# Shaping a nanobody against a RelA/SpoT domain protein

The starting design is a nanobody that rests all three CDR loops against a RelA/SpoT domain protein from Lachnospiraceae, mainly along one helix and the tail that follows it.

Target sequence: MMEKLRKRGLREDVHTALQNTHDAIGIRIICSFVEEVYRIADWLEKRENIRMIEKKDYISYPKSNGYRSLHLIIRFAEKDLKNIAAEIQLRTIAIDFWAALEHQMKYKRNVQHEETIRNELKRCADEIASVDLSMQTIRELLQSEIWEYE

Starting nanobody: QVQLVESGGGVVQTGDSLMLSCTVSGHTFLDRLLGWFRQTPRKQREFVAAILRYVPFTIYGNSVKGRFTVSRDNAKNMVYLRMNSLKPEDTAVYFCAVGRSVSKSGRSLEAYDYWGQGTQVTVSS

Predicted starting complex, target first:
Amino acid sequence: MMEKLRKRGLREDVHTALQNTHDAIGIRIICSFVEEVYRIADWLEKRENIRMIEKKDYISYPKSNGYRSLHLIIRFAEKDLKNIAAEIQLRTIAIDFWAALEHQMKYKRNVQHEETIRNELKRCADEIASVDLSMQTIRELLQSEIWEYE
Amino acid sequence: QVQLVESGGGVVQTGDSLMLSCTVSGHTFLDRLLGWFRQTPRKQREFVAAILRYVPFTIYGNSVKGRFTVSRDNAKNMVYLRMNSLKPEDTAVYFCAVGRSVSKSGRSLEAYDYWGQGTQVTVSS
């Protein structure tokens, strides 16, 4: 039973599995672009059946290790669901790539040179964030009908 | 909150070169449009140049193309304007600006969300 509940990378199934006994749901949403992360967060905040309890914007304000994600805590307005909270983590593909690999490396802690490795992982996170915004900028330019760049 | 501070202005002679710098501070990484404008007392702000933060694309105003070069150093959060072959008509207060969206024309004032206080450039005959 718990083996079906341990599904990785498909967090929406956690909602279904927890429906009878739980006060909390964890959801991770992976977007192609940073703009989409914020658009989905805005859409959720505007839902009448959703109450935004907390919003932590680690994309704009990364953690000291370079961790980025948009964390939302919401509750539902429906009577049957009012005691259920959801934590939603919104990420881009690139943000999730870094976070997943960094997590795997932390699982193997107690290696020598930990401070140097931590600093290099942060540098990678910062470079990935730059690439995310390069890709979004290119998409916006390709969708634009304004051809003014040299 | 974003703050922009221009520096490098001054008095120079026709034909001289000058480099302006703009320090961009605050939470600016989503601000992908980096621009320079100038203003004389009797005119609206005139577009000078722009550069995108995360791709190497630039725009120049017709009156400065070939003479001015916009550049940036993202690690230092700096934007630069190298001005060569200066003319008396280049005399103005120069402003740097940043904008979040690239969906509007980088030549348009409406594309920019934050502005510096400006630095005076005076080109004498």

All structures and outcomes here are computed predictions, not measurements. Numbering runs sequentially along each chain, without an antibody scheme.

In CDR1, Phe29 touches target Ile59, Ser60 and Leu133, while Arg32 bonds to target Thr137 and Glu140. CDR2 covers target Ser134, Ile138, Leu141 and Tyr149, and CDR3 gathers polar contacts around target Glu148. Each variant is built on the current lead, initially this design, and compared with it.

## 1. Position 57

What does p.Phe57Gln do in CDR2? It ranks worse, so the starting design stays. Glutamine keeps the ring's contacts with target Leu141 and Tyr149 and adds Trp147, while binder Leu30 reaches target Tyr38. These contacts do not explain the decline.

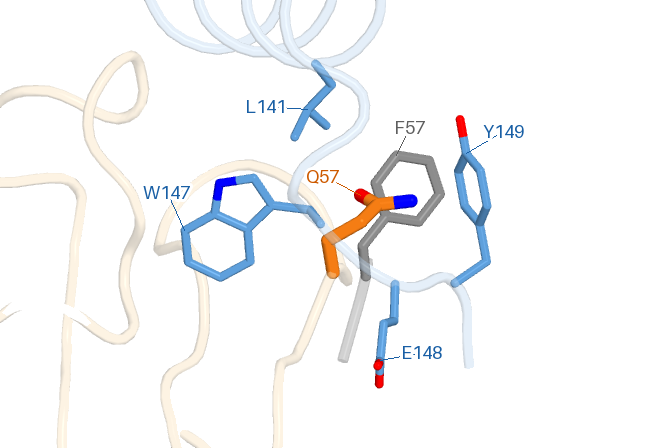
The replacement p.Phe57Gln, with the old side chain gray, the new one orange, and target Leu141, Trp147, Glu148 and Tyr149 blue. The close-ups each come from a single predicted structure, whose polar contacts are dashed; the discussion ignores those that don't recur across predictions.

## 2. Position 31

How does p.Asp31Leu fare in CDR1? It is predicted to bind more tightly and becomes the current lead. Neither side chain holds a steady contact with the target. Nearby, however, binder Phe29 trades target Ser60 for Ala129, and binder Leu30 meets target Tyr38. Exchanging a charge for a hydrophobic group may act indirectly, through how the loop settles.

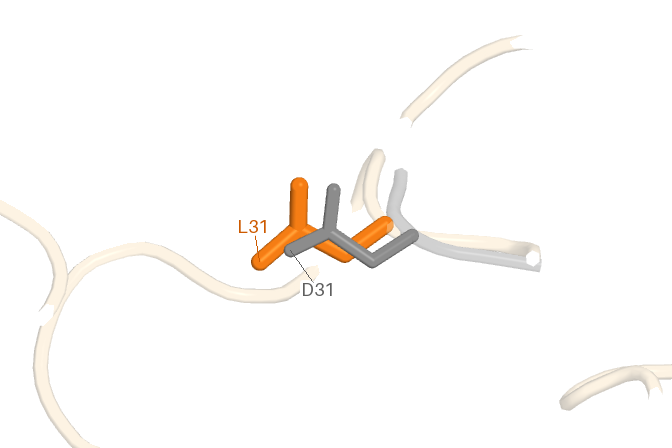
The replacement p.Asp31Leu, with no target residue near enough to draw.

## 3. Position 106

What follows from p.Gly106Asp in CDR3? The variant ranks worse and is dropped. Glycine's backbone hydrogen bond to target Glu148 gives way to packing and a hydrogen bond with Trp147, and binder Val102 loses target Thr137. The original bond may be worth more, and an added negative charge may suit this acidic tail poorly.

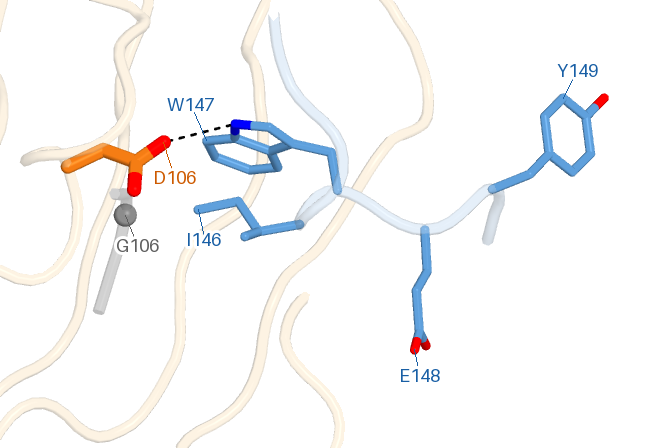
The replacement p.Gly106Asp beside target Ile146, Trp147, Glu148 and Tyr149.

## 4. Positions 55, 57 and 105

What if CDR2 and CDR3 change together, with p.Val55Tyr/p.Phe57Glu/p.Ser105Asn? Predicted binding weakens, and the current lead stands. Residue 55 exchanges target Ser134 for Leu141. Glu57 retains target Trp147 but loses Leu141 and Tyr149, and Asn105 only grazes target Ile146 where serine bonded to Glu148. Any of these changes could contribute.

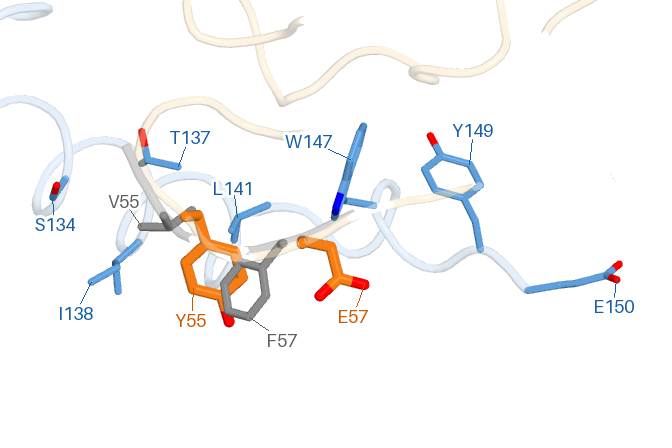
The replacements p.Val55Tyr/p.Phe57Glu near target Ser134, Ile138, Leu141, Trp147 and Tyr149.

## 5. Position 52

How does a larger hydrophobic side chain, p.Leu52Phe, do in CDR2? It ranks worse, so leucine remains. Phenylalanine still touches target Leu141 and Tyr149 and adds Thr137. The extra contact brings no benefit, perhaps because the rigid ring fits this space less comfortably.

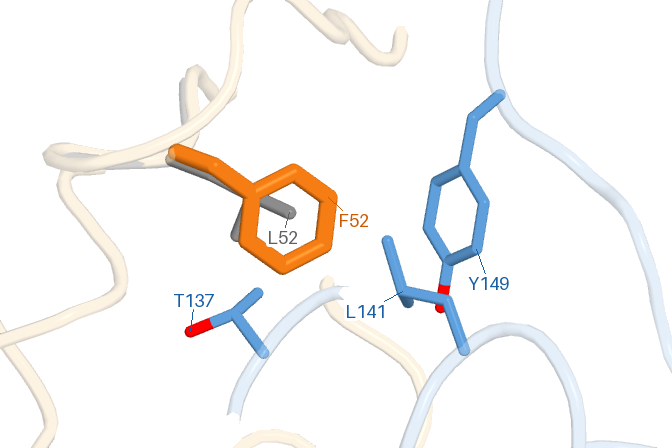
The replacement p.Leu52Phe among target Thr137, Leu141 and Tyr149.

## 6. Position 29

What comes of adding a hydroxyl in CDR1 with p.Phe29Tyr? This variant ranks better and takes over as the current lead. The ring still lies against target Ile59, Ala129 and Leu133, and tyrosine adds a hydrogen bond to the backbone of Ala129. The gain probably comes from making a polar bond while preserving the hydrophobic packing.

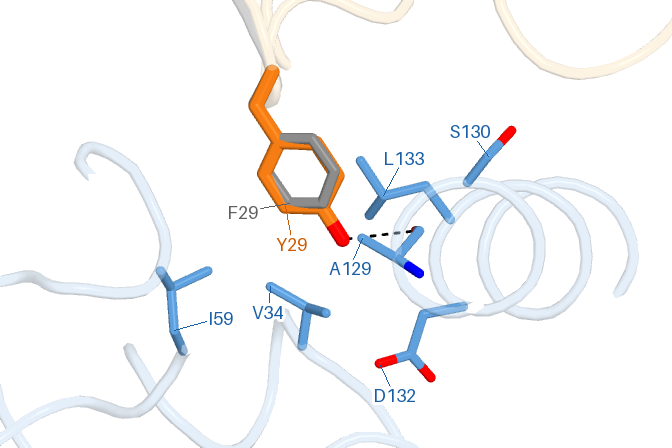
The replacement p.Phe29Tyr with target Ile59, Ala129, Leu133 and their neighbours.

## 7. Position 29

And a smaller hydroxyl-bearing residue there, p.Tyr29Thr? It is predicted to bind far more weakly, and tyrosine stays. Threonine bonds to the backbone of target Ser60 but gives up the Ala129 bond and all the ring's packing. It seems too short to fill the site.

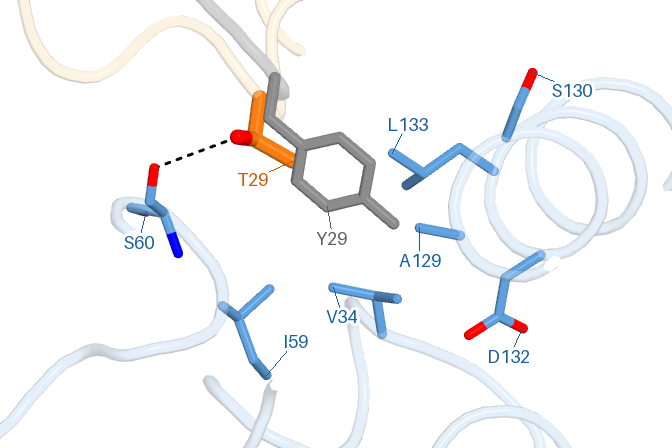
The replacement p.Tyr29Thr near target Ile59, Ser60, Ala129 and Leu133.

## 8. Position 103

Where does p.Ser103Val in CDR3 land? It ranks about level with the current lead and is not adopted. Serine has no lasting target contact, and valine merely brushes target Glu140, consistent with a position at the rim of the interface.

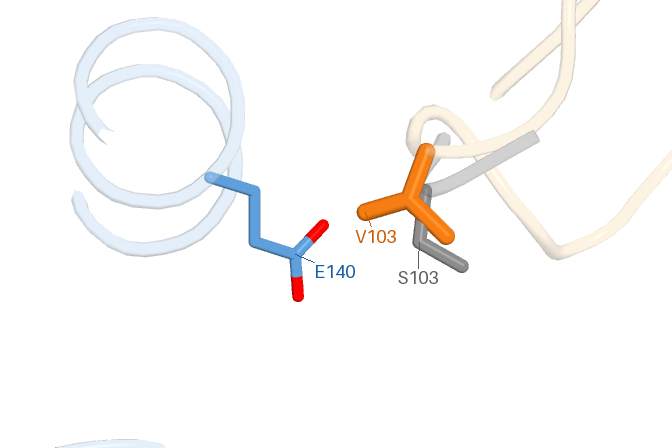
The replacement p.Ser103Val beside target Glu140.

## 9. Positions 30, 52 and 106

What happens with one replacement in each CDR, p.Leu30Pro/p.Leu52Phe/p.Gly106Trp? The combination ranks worse and is set aside. Residue 30 moves from target Tyr38 to Leu133, and residue 52 loses target Tyr149. Trp106 lies against target Leu141, Ile146, Trp147 and Glu150 but lacks glycine's bond to Glu148. The nanobody shifts, and its Tyr29 loses target Ala129. The new packing apparently fails to repay these losses, though no single replacement can be blamed.

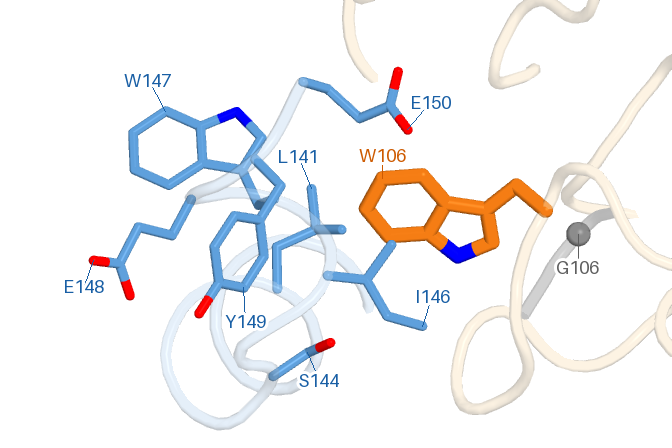
The replacement p.Gly106Trp with target Leu141, Ile146, Trp147, Glu148 and Glu150.

## 10. Positions 32, 57 and 103

How about another set spanning the CDRs, p.Arg32Gln/p.Phe57Gly/p.Ser103Val? Predicted binding tightens, and all three enter the current lead. Gln32 replaces arginine's salt bridge to target Glu140 with a hydrogen bond, bonds to both the side chain and backbone of Thr137, and touches Leu133. Gly57 gives up most of the ring's packing. Val103 rests on target Glu140, which gains hydrogen bonds from binder Ser101 and the Val102 backbone. This richer polar network may explain the gain, but the variant cannot apportion the credit.

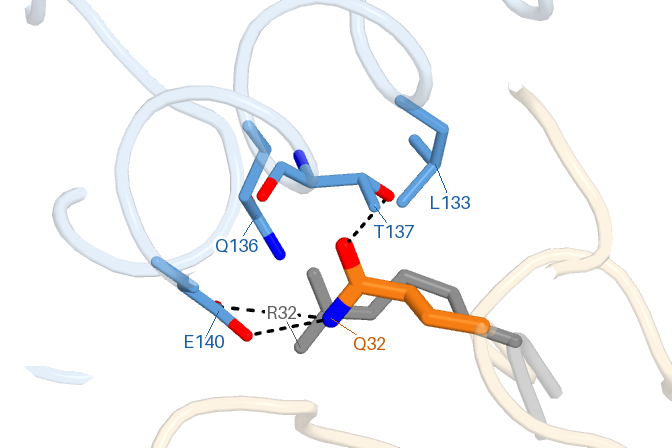
The replacement p.Arg32Gln facing target Leu133, Gln136, Thr137 and Glu140.

## 11. Positions 32, 52 and 106

What do the three loops make of p.Gln32His/p.Leu52Phe/p.Gly106Leu? The variant ranks far worse and is discarded. In the current lead, these positions hold target Thr137 and Glu140, Tyr149, and Glu148, respectively. The variant cannot be placed reliably on the target, so its contacts offer no explanation.

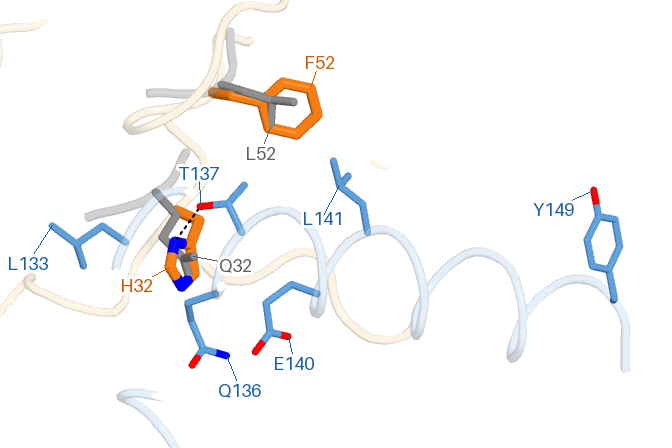
The replacements p.Gln32His/p.Leu52Phe with target Leu133, Thr137, Glu140, Leu141 and Tyr149.

## 12. Positions 30, 52 and 102

How does p.Leu30Ile/p.Leu52Glu/p.Val102Ile compare, again with one change per loop? Far weaker binding is predicted, leaving the current lead in place. The original residues touch target Tyr38, Tyr149, Glu140 and Leu141, but how the variant sits is uncertain. Putting a charge at hydrophobic position 52 is a plausible cause, though it is not tested alone.

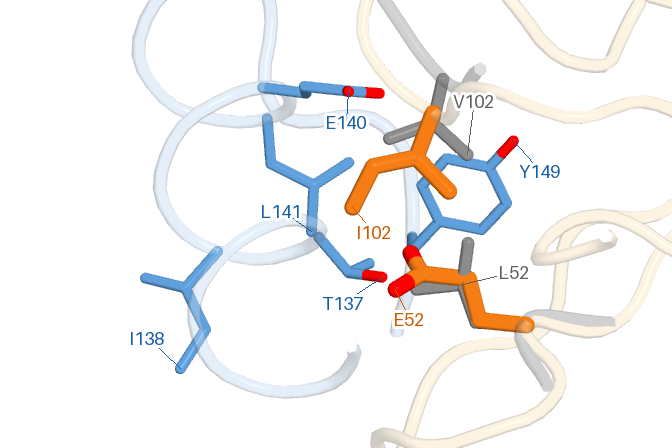
The replacements p.Leu52Glu/p.Val102Ile, laid onto the earlier design's pose, near target Thr137, Glu140, Leu141 and Tyr149.

## 13. Position 54

What does a positive charge in CDR2, p.Tyr54Arg, bring? It ranks worse, so tyrosine is kept. Arginine preserves the backbone hydrogen bond to target Ser134 and the packing against Leu133 and Ser134, but loses Ser130. Binder Gly106 also switches its bond from target Glu148 to Tyr149. A flat ring may cover this uncharged patch better than a flexible, charged chain.

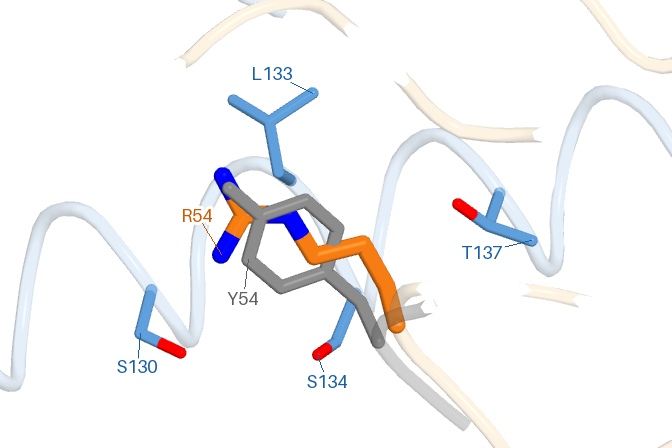
The replacement p.Tyr54Arg against target Ser130, Leu133, Ser134 and Thr137.

## 14. Position 29

And a negative charge in CDR1, p.Tyr29Asp? This variant ranks far worse and goes no further. Aspartate forms a salt bridge with target Arg68 but abandons tyrosine's packing and its bond to target Ala129. The nanobody repositions, losing the backbone pairing between its Thr58 and target Glu150. As with threonine, a new polar contact seems a poor substitute for the ring.

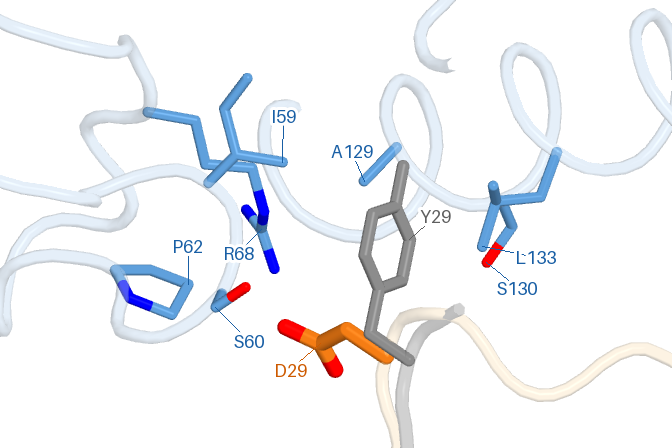
The replacement p.Tyr29Asp with target Ile59, Arg68, Ala129 and Leu133.

## 15. Position 32

What happens when p.Gln32Arg restores the original CDR1 residue? It is predicted to bind more weakly, so glutamine stays. Arginine regains the salt bridge to target Glu140 and touches Gln136, but lacks the bond to the Thr137 backbone. This isolates a contribution from glutamine in the current lead, perhaps because its shorter amide matches the helix's bonding groups better.

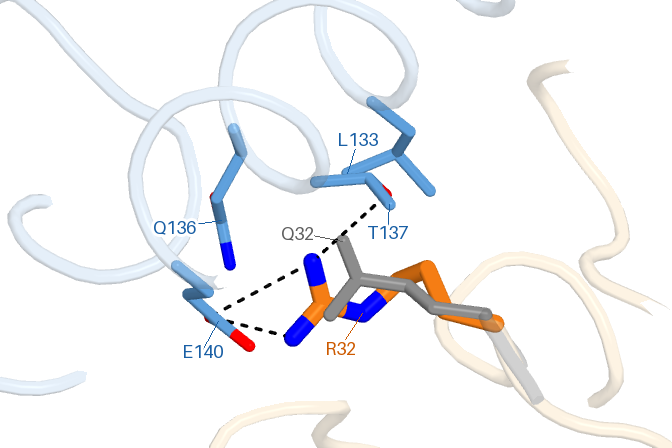
The replacement p.Gln32Arg beside target Leu133, Gln136, Thr137 and Glu140.

## What the target wants

The best design overall is variant 10, which carries p.Phe29Tyr/p.Asp31Leu/p.Arg32Gln/p.Phe57Gly/p.Ser103Val. It ranks far better than the start, and its interface is predicted with confidence.

Final nanobody: QVQLVESGGGVVQTGDSLMLSCTVSGHTYLLQLLGWFRQTPRKQREFVAAILRYVPGTIYGNSVKGRFTVSRDNAKNMVYLRMNSLKPEDTAVYFCAVGRSVVKSGRSLEAYDYWGQGTQVTVSS

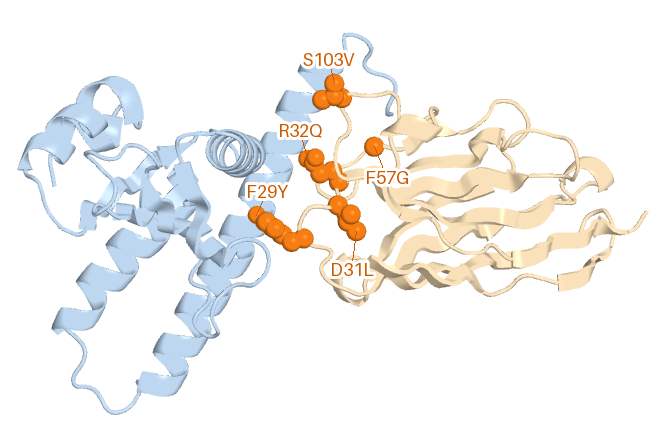
The final complex, with the target pale blue, the nanobody pale orange, and side chains that differ from the start as orange spheres.

Along the helix, the predictions favor an aromatic ring at binder position 29, preferably tyrosine, packed against target Ile59 and Leu133 and bonded to Ala129. They prefer glutamine to arginine at 32, facing target Thr137 and Glu140, and tyrosine to arginine at 54. Leucine at binder position 31 helps without steady target contact.

At the tail, the favored design keeps binder Leu52 against target Tyr149, pairs its Thr58 backbone with target Glu150, and holds target Glu148 through binder Ser105, Gly106 and Arg107. Binder Gly57 and Val103 are compatible with this arrangement, though neither is shown to help alone.

The predictions disfavor small polar residues at binder position 29, phenylalanine at 52, glutamine at 57 and aspartate at 106. Bulky residues at 106 and a charge at 52 are also suspect, although tried only in combinations. On this surface, an extra contact or salt bridge is not expected to help if it costs well-fitted packing or a backbone hydrogen bond.